Substitutions in an antibody Fv against a Ferrimicrobium DUF5615 protein

One leucine stands out on the target, a DUF5615 domain-containing protein from Ferrimicrobium: it sits in a helix, with two heavy-chain loops of the starting Fv gathered around it. All structures and binding effects here are model predictions, and experiments might show otherwise.

Target: MQFVVDAQLPPALARWITCQGYDALHLIDLGMLGAKDQEIWALGRHEGSIIVSKDSDFAALSLSDNQGPPVLWLRLANCRTPELIRILTPLWPLAIDRLTDGEKLVELRG

Starting Fv: VH: EVQLQQSGPELVKPGASVKISCKASGYDDDFYSFNWVKQSHGKNLEWIGLIIPLNDFIRYNQKFKGKATLTVDKSSRTAYMELLSLTSEDSAVYYCARSRMLRTYMDVWGAGTTVTVSS VL: DIQMTQTTSSLSASLGDRVTISCRASQDIMNRAHWYQQKPDGTVNLLIFYASRLHSGVPSRFSGSGSGTDYSLTISNLEQEDIATYFCQQHLGQRSTFGGGTKLEIK

Co-folded model of the target and the binder:
């Protein structure tokens, strides 16, 4: 299971996901901070990667394209990285279970 | 089948520069990177850096900044590495290797290009 | 930078033997260890990625194991074609580093 973390989320989230035992890269690691959503979508699809984003645009793409990559949609209040990770830590096992079960859009609310 | 064809051996004088190439064939998408790796005789492999043809993004090993310059011609799927101000320490076999953009392992390697710096 | 150490620089073994090549990282690399075979003619092939995953087309006598800082490559039932130098690699974060290599020779 592999993740690509969208530009609006902190790079440290990708490292935290790696600490949880999964592959994760942030778009900064690919020179893609200015990439269009469709470019990120194509990357996720071709590489079999889960897109992690706060942006509803990937949720909308998931609903319109059933052949696209899975999306982990973080519907969390704006917060600093330590708070983001603290909120995600108890939710992470549930997110993993739903993604493992084949859900294409997994929405997390704080 | 993805293949990487590297340019032939180079014999160069100290102080000169050299540009070597790596042509990719068998690709069906643009979601890959070219890596460059140096191997000195009897020494470890050293990662020089990578270039992503999709957006020309380059990441260098800090040790090789100023020594190596990476470029790519996306239309010909050919990566280039230029080595500047050559010394005997630059004599090595230089490999190009490809990774998928989201992977950190190099799944396809070129045959290597021998660069010999001699006076 | 994360250092990768292969303390055994050369190893001699007989055909049919089981050999284990070790690699140690200077910090936890979270199973981001990869193994490569370099044949005497210079050809380099990926064997194992993410510590234990066998690359497509690689014989099942190759296996990888380890976690944290300690990783190993095992070759069971050694064959003549396995004469090569074996390198481990890590890529956690911004930069890739390789171990010093272990040259495998047949007695």
């Amino acid at each position: 299971m592999q993740f690509v973390v969208d530009a609006q989320l902190p790079p440290a989230l990708a490292r935290w996901i790696t600490c949880q035992g999964y592959d994760a890269l942030h778009l900064i690691d690919l020179g893609m901070l200015g990439a269009k959503d469709q470019e990120i979508w194509a990357l996720g699809r071709h590489e079999g990667s889960i897109i992690v984003s706060k942006d509803s645009d990937f949720a909308a793409l998931s609903l319109s394209d059933n052949q696209g990559p899975p999306v982990l949609w973080l519907r969390l209040a704006n917060c600093r990285t330590p708070e983001l990770i603290r909120i995600l830590t108890p939710l992470w096992p549930l997110a993993i279970d739903r993604l493992t079960d084949g859900e294409k859009l997994v929405e997390l609310r704080g | 089948e993805v293949q990487l064809q590297q340019s032939g051996p180079e014999l160069v004088k100290p102080g000169a520069s050299v540009k070597i190439s790596c042509k990719a064939s068998g690709y069906d998408d643009d979601f890959y990177s070219f890596n460059w790796v140096k191997q000195s005789h009897g020494k470890n492999l050293e990662w020089i850096g990578l270039i992503i043809p999709l957006n020309d993004f380059i990441r260098y090993n800090q040790k090789f900044k100023g020594k190596a310059t990476l470029t790519v011609d996306k239309s010909s799927r050919t990566a280039y590495m230029e080595l500047l101000s050559l010394t005997s320490e630059d004599s090595a076999v230089y490999y190009c290797a490809r990774s998928r953009m989201l992977r950190t392992y190099m799944d396809v390697w070129g045959a290597g290009t021998t660069v010999t710096v001699s006076s | 930078d994360i250092q990768m150490t292969q303390t055994t620089s050369s190893l001699s073994a007989s055909l049919g033997d089981r050999v284990t090549i070790s690699c140690r990282a200077s910090q936890d690399i979270m199973n981001r260890a990869h193994w490569y075979q370099q044949k005497p003619d210079g050809t380099v092939n990926l064997l194992i990625f993410y510590a234990s995953r066998l690359h497509s087309g690689v014989p099942s006598r190759f296996s990888g194991s380890g976690s944290g800082t300690d990783y190993s490559l095992t070759i069971s039932n050694l064959e003549q074609e396995d004469i090569a130098t074996y390198f481990c690699q890590q890529h956690l974060g911004q930069r890739s580093t390789f171990g010093g290599g272990t040259k495998l020779e047949i007695k």

H: and L: mark the heavy and light chains, each numbered sequentially, and unprefixed residues belong to the target. The leucine is Leu30. Around it lie helical Leu43, His46 and Glu47, and strand residues Gln2, Leu25 and Asp23. Each candidate is compared with the baseline, the best design so far.

We begin with H:Arg100 to Lys, L:Tyr50 to Arg and L:Leu92 to Tyr. The old residues, respectively, form a salt bridge with Glu47, hydrogen-bond to Asp23 and graze Thr18. Predicted recognition of the target is about equal to the baseline's. L:Arg50 pairs with Asp23 and L:Tyr92 meets Thr18, but H:Lys100 hardly reaches Glu47, so gains and losses may cancel.

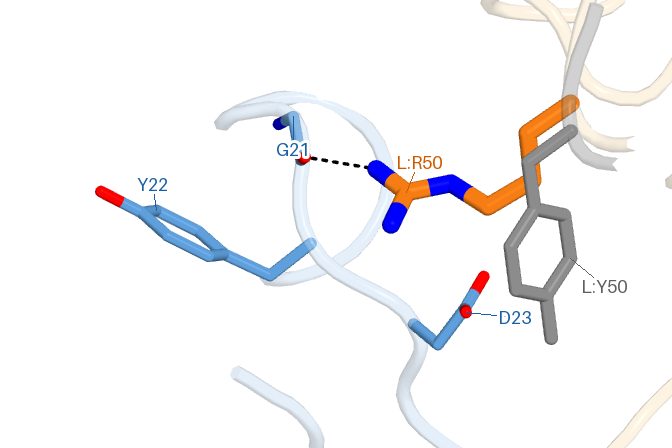
L:Tyr50 to Arg beside Gly21, Tyr22 and Asp23, with the old side chain gray, the new one orange and target residues blue. These views use one predicted model apiece and draw its polar contacts as dashes; the discussion ignores those that don't recur across predictions.

H:Asp29 to Asn changes a CDR-H1 residue that only brushes His46. The computed verdict is inconsequential. The amide hydrogen-bonds to His46, but an exposed bond may gain little over bonding to water.

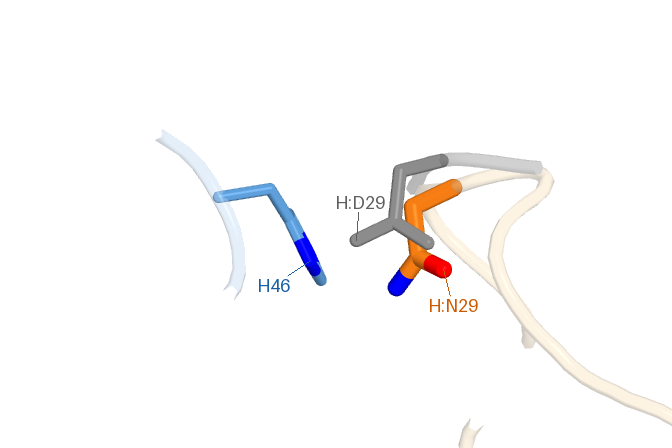
H:Asp29 to Asn beside His46.

Next come H:Leu102 to Phe, H:Thr104 to Arg and L:Leu92 to Phe. In CDR-H3, H:Leu102 lies against Gln2, Leu30, Leu43 and Glu47, while H:Thr104 has no lasting contact; L:Leu92 grazes Thr18. This variant is expected to bind about as tightly as the baseline. H:Phe102 leaves the leucines 30 and 43 for strand residues including Leu25, H:Arg104 skims the surface, and L:Phe92 meets Thr18. H:Arg103 loses its salt bridge to Asp23, so contacts seem traded rather than added.

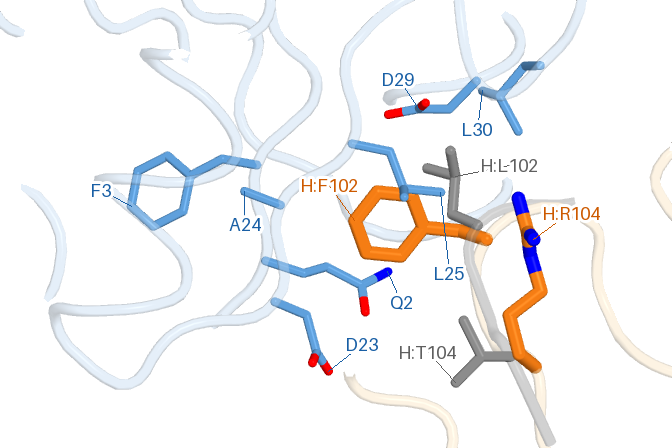
H:Leu102 to Phe and H:Thr104 to Arg, with Gln2, Asp23, Leu25 and Leu30.

H:Phe57 to Val and H:Arg59 to Leu both alter CDR-H2, where the ring covers Asp29, Leu30 and Gly31 and the arginine hydrogen-bonds to the Asp29 backbone. Predicted recognition is far poorer, with no reliable placement of the Fv. Valine offers less surface and leucine cannot donate that bond; either loss could be responsible.

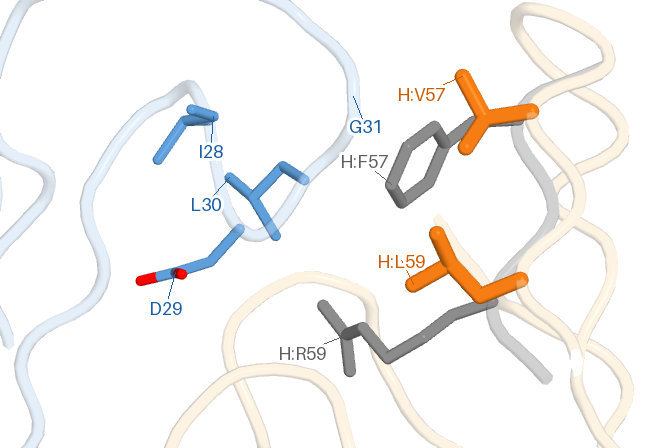
H:Phe57 to Val and H:Arg59 to Leu, with Asp29, Leu30 and Gly31.

H:Leu102 to Tyr, at the contact with Leu30 and Leu43, is paired with L:Leu92 to Met, at the fringe of Thr18. The computed verdict is strongly detrimental. The binding geometry becomes uncertain, leaving no contacts to interpret, though a bulky, polar-tipped ring may suit the space between the leucines poorly.

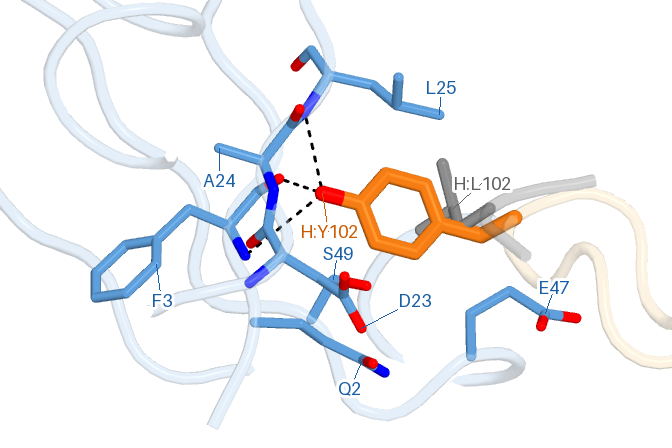
H:Leu102 to Tyr, with Gln2, Asp23, Leu25 and Glu47.

H:Arg100 to Val, H:Leu102 to Thr and L:Tyr50 to Asp replace the partners of Glu47, the two leucines and Asp23. The variant is expected to bind less tightly than the baseline. H:Val100 has no charge for Glu47, H:Thr102 reaches only Leu25 and Glu47, and L:Asp50 puts negative charge beside Asp23. Each is a plausible cost.

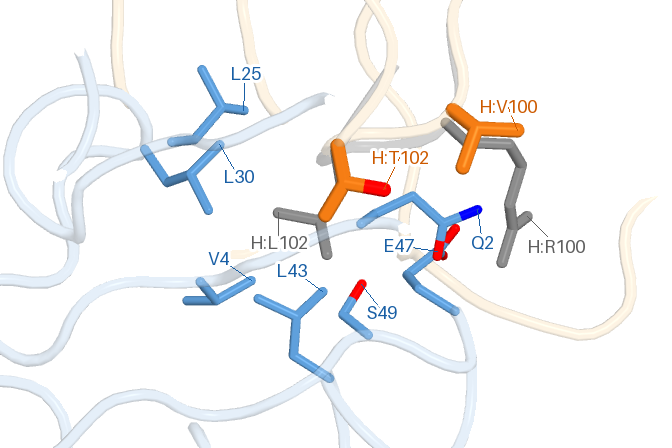
H:Leu102 to Thr and H:Arg100 to Val, with Leu25, Leu30, Leu43 and Glu47.

H:Phe31 to Leu changes the ring resting on Ala42, Leu43 and His46, and H:Arg59 to Phe changes the donor to the Asp29 backbone. Predicted recognition is far poorer, and no dependable complex emerges. Reduced helix coverage, the missing donor or both may be the cause.

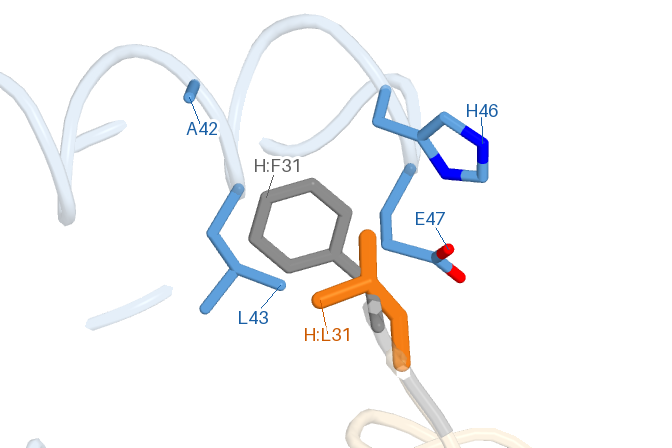
H:Phe31 to Leu, with Ala42, Leu43, His46 and Glu47.

L:Arg32 to Leu replaces a CDR-L1 residue that bonds to the Tyr22 backbone and forms a salt bridge with Asp23. The computed verdict is inconsequential. Leucine merely grazes Thr18, suggesting that those polar links add little, perhaps because L:Tyr50 and H:Arg103 also serve Asp23.

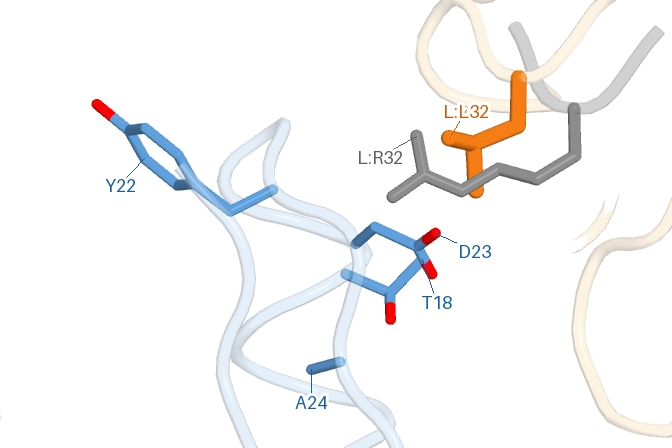
L:Arg32 to Leu, with Thr18, Tyr22 and Asp23.

H:Phe57 to Ile and H:Leu102 to Phe change two residues that touch Leu30. The variant is expected to bind far less tightly, and its position on the target is unresolved. H:Phe102 was tolerated in other company, so suspicion falls on losing the flat ring at H:57, although this pair cannot prove it.

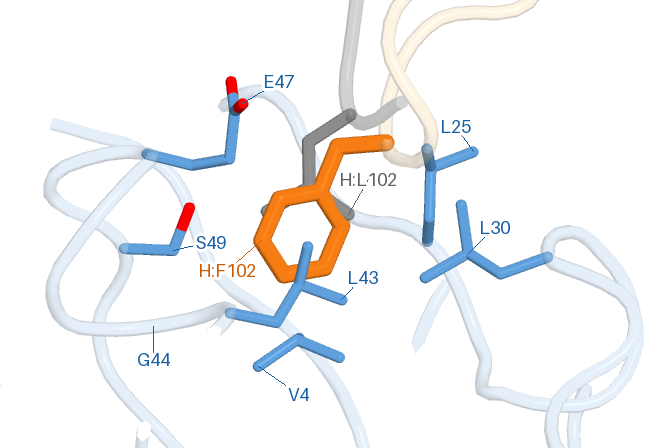
H:Leu102 to Phe, with Leu25, Leu30, Leu43 and Glu47.

H:Phe31 to Met, H:Arg59 to His and H:Leu102 to Tyr alter the contacts with the His46 helix, the Asp29 backbone and the two leucines. Predicted recognition is far poorer, without a trustworthy docked arrangement. All three positions featured in earlier setbacks, and their effects cannot be separated.

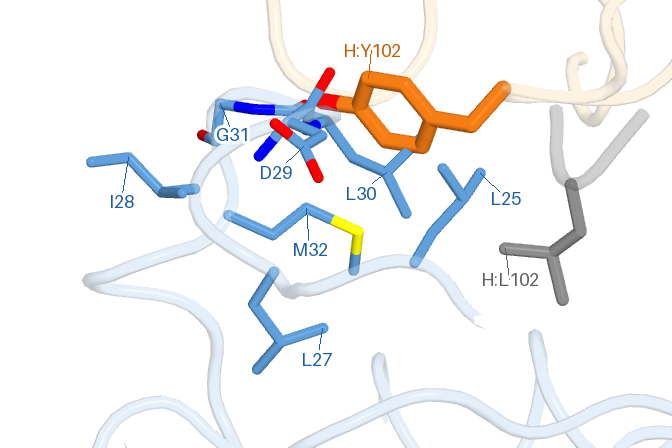
H:Leu102 to Tyr, with the variant laid onto the earlier design's pose near Leu25, Asp29 and Leu30.

H:Thr104 to Tyr enlarges a CDR-H3 residue with no lasting target contact. The computed verdict is beneficial, and this becomes the baseline. The ring settles on Leu25, H:Leu102 now also reaches Val4, and H:Arg103 trades its hydrogen bond to Gln2 for side-chain packing. The gain probably comes from covering more nonpolar surface while keeping the existing core.

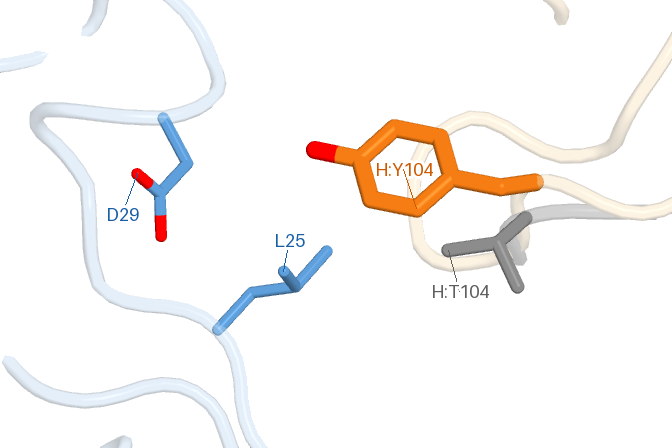
H:Thr104 to Tyr, with Leu25 and Asp29.

H:Phe57 to Tyr adds a hydroxyl to the ring over Asp29, Leu30 and Gly31, while L:Arg32 to Ala shortens the partner of Tyr22 and Asp23. The variant is expected to bind less tightly than the baseline. H:Tyr57 keeps the same neighbours and L:Ala32 holds none. Since leucine was tolerated at L:32, lost bulk there or the added hydroxyl seems a likelier cause than lost charge.

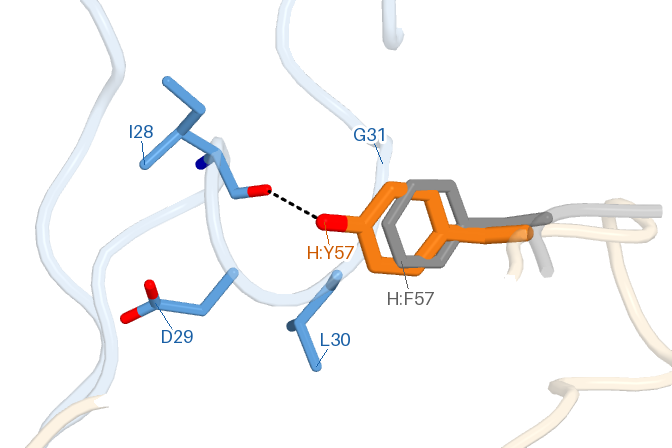
H:Phe57 to Tyr, with Asp29, Leu30 and Gly31.

H:Tyr105 to Asp changes a CDR-H3 residue that does not steadily touch the target. Predicted recognition is about equal to the baseline's. The aspartate also stays clear, though H:Arg103 loses contacts with Gln2 and Asp23, and H:Tyr104 leaves Leu25. The contacts do not explain why this costs so little.

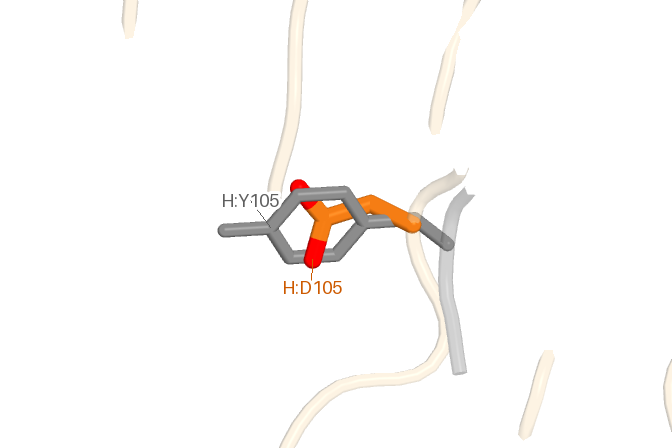
H:Tyr105 to Asp, with no target residue close enough to draw.

H:Leu102 to Trp enlarges a residue now nestled among Gln2, Val4, Leu25, Leu30, Leu43 and Glu47, its backbone bonded to Gln2. The computed verdict is strongly detrimental. Tryptophan reaches Phe3 and Ser49 but loses Leu30 and the backbone bond, while H:Phe31 slips off Ala42. The large ring probably cannot seat as leucine does.

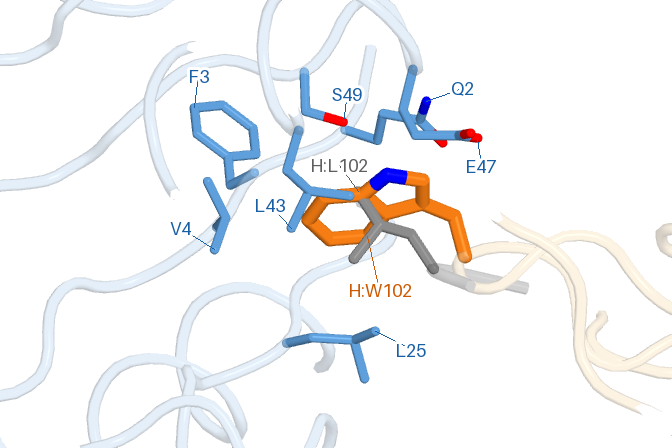
H:Leu102 to Trp, with Gln2, Val4, Leu25, Leu43 and Ser49.

H:Leu102 to Asn changes that same nestled residue, and H:Tyr104 to Val changes the ring on Leu25. The variant is expected to bind less tightly than the baseline. H:Asn102 touches Glu47 and bonds to Ser49 but abandons the nonpolar residues, and H:Val104 makes no lasting contact. A new hydrogen bond apparently cannot replace that hydrophobic burial.

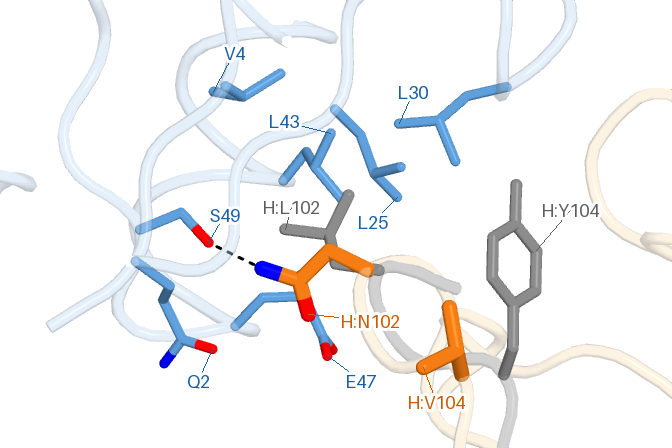
H:Leu102 to Asn and H:Tyr104 to Val, with Leu25, Leu30, Leu43 and Ser49.

H:Phe31 to Tyr modifies the ring on Ala42, Leu43 and His46, and L:Leu92 to Lys replaces the residue grazing Thr18. Predicted recognition improves, and both enter the baseline. H:Tyr31 lies along Leu43, His46 and Glu47, and H:Arg103 regains its bond to Gln2. L:Lys92 has no steady partner, so the tyrosine, suited to a partly polar helix face, is the likelier contributor, though it is not tested alone.

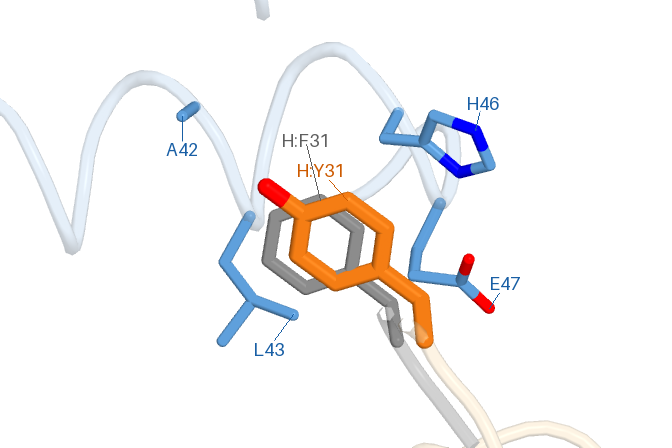
H:Phe31 to Tyr, with Ala42, Leu43, His46 and Glu47.

L:Met30 to Lys, L:Arg32 to His and L:Lys92 to Phe follow. The methionine touches Cys19, the arginine engages Tyr22 and Asp23, and the old lysine is free. The computed verdict is beneficial, and all three join the baseline. L:Lys30 lies against Cys19 and Gly21, L:His32 against Thr18, and L:Phe92 against Thr18 and Cys19. Together they exchange a salt bridge for fuller coverage of this helix, which may explain the gain.

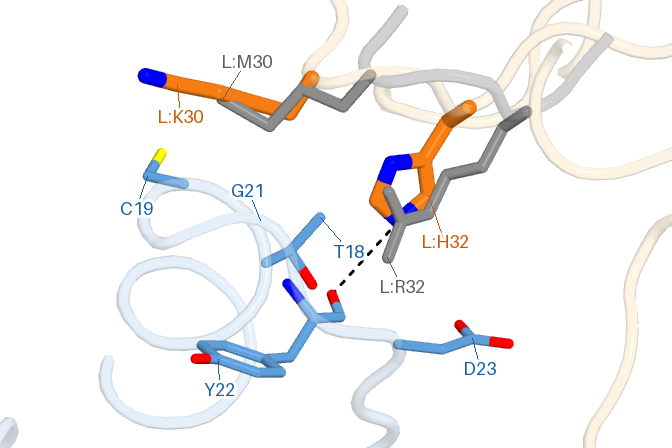
L:Arg32 to His and L:Met30 to Lys, with Thr18, Cys19, Gly21 and Asp23.

H:Met101 to Leu changes a residue spanning Leu30 and Leu43. It comes with L:His91 to Tyr, which changes a faint contact with Asp23, and L:Gly93 to Ser, which has no contact to change. The variant is expected to bind far less tightly. H:Leu101 keeps only Leu43, H:Leu102 loses Leu30 and Gln2, and neither new light-chain residue engages the target. Branching at H:101 may unseat the loop, but indirect light-chain effects remain possible.

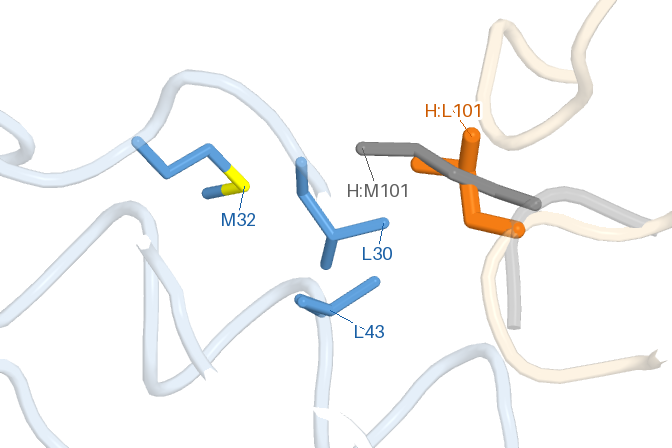
H:Met101 to Leu, with Leu30, Met32 and Leu43.

The best design carries H:Tyr31, H:Tyr104, L:Lys30, L:His32 and L:Phe92. It is predicted to bind far better than the start, with a confidently modelled interface.

Final Fv: VH: EVQLQQSGPELVKPGASVKISCKASGYDDDYYSFNWVKQSHGKNLEWIGLIIPLNDFIRYNQKFKGKATLTVDKSSRTAYMELLSLTSEDSAVYYCARSRMLRYYMDVWGAGTTVTVSS VL: DIQMTQTTSSLSASLGDRVTISCRASQDIKNHAHWYQQKPDGTVNLLIFYASRLHSGVPSRFSGSGSGTDYSLTISNLEQEDIATYFCQQHFGQRSTFGGGTKLEIK

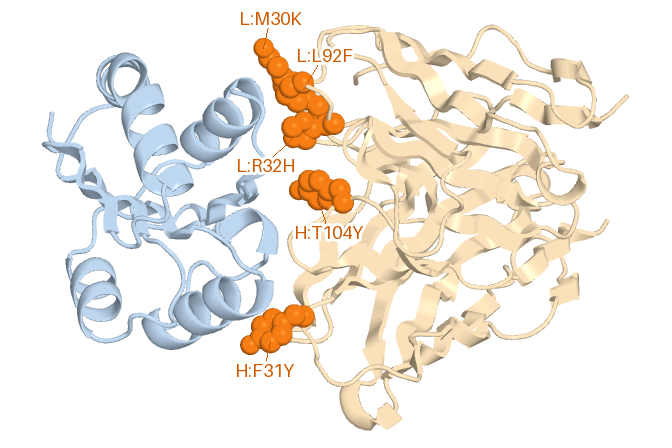
The final complex, with the target pale blue, the Fv pale orange and side chains that differ from the start as orange spheres.

The predictions favor a well-fitted nonpolar core around the target's Leu30 and Leu43: flexible methionine at H:101, leucine at H:102, and H:Ile52 and H:Phe57 over Leu30, with H:Asn55 bonding to the nearby backbone. Around it they favor rings, namely H:Tyr104 on Leu25, H:Tyr31 along His46 and Glu47, and L:His32 and L:Phe92 at Thr18, alongside L:Lys30 at Cys19. The retained polar partners are H:Arg100 for Glu47, H:Arg103 for Gln2 and L:Tyr50 for Asp23, where a salt bridge appears optional.

They disfavor tryptophan at H:102 and, on evidence from combined substitutions, tyrosine or small polar residues there, aliphatic residues at H:31 or H:57, and negative charge beside Asp23. H:Arg59 is prudent to keep: it has no clear contact in the final model, but every candidate replacing it, always with other changes, fares far worse in the predictions.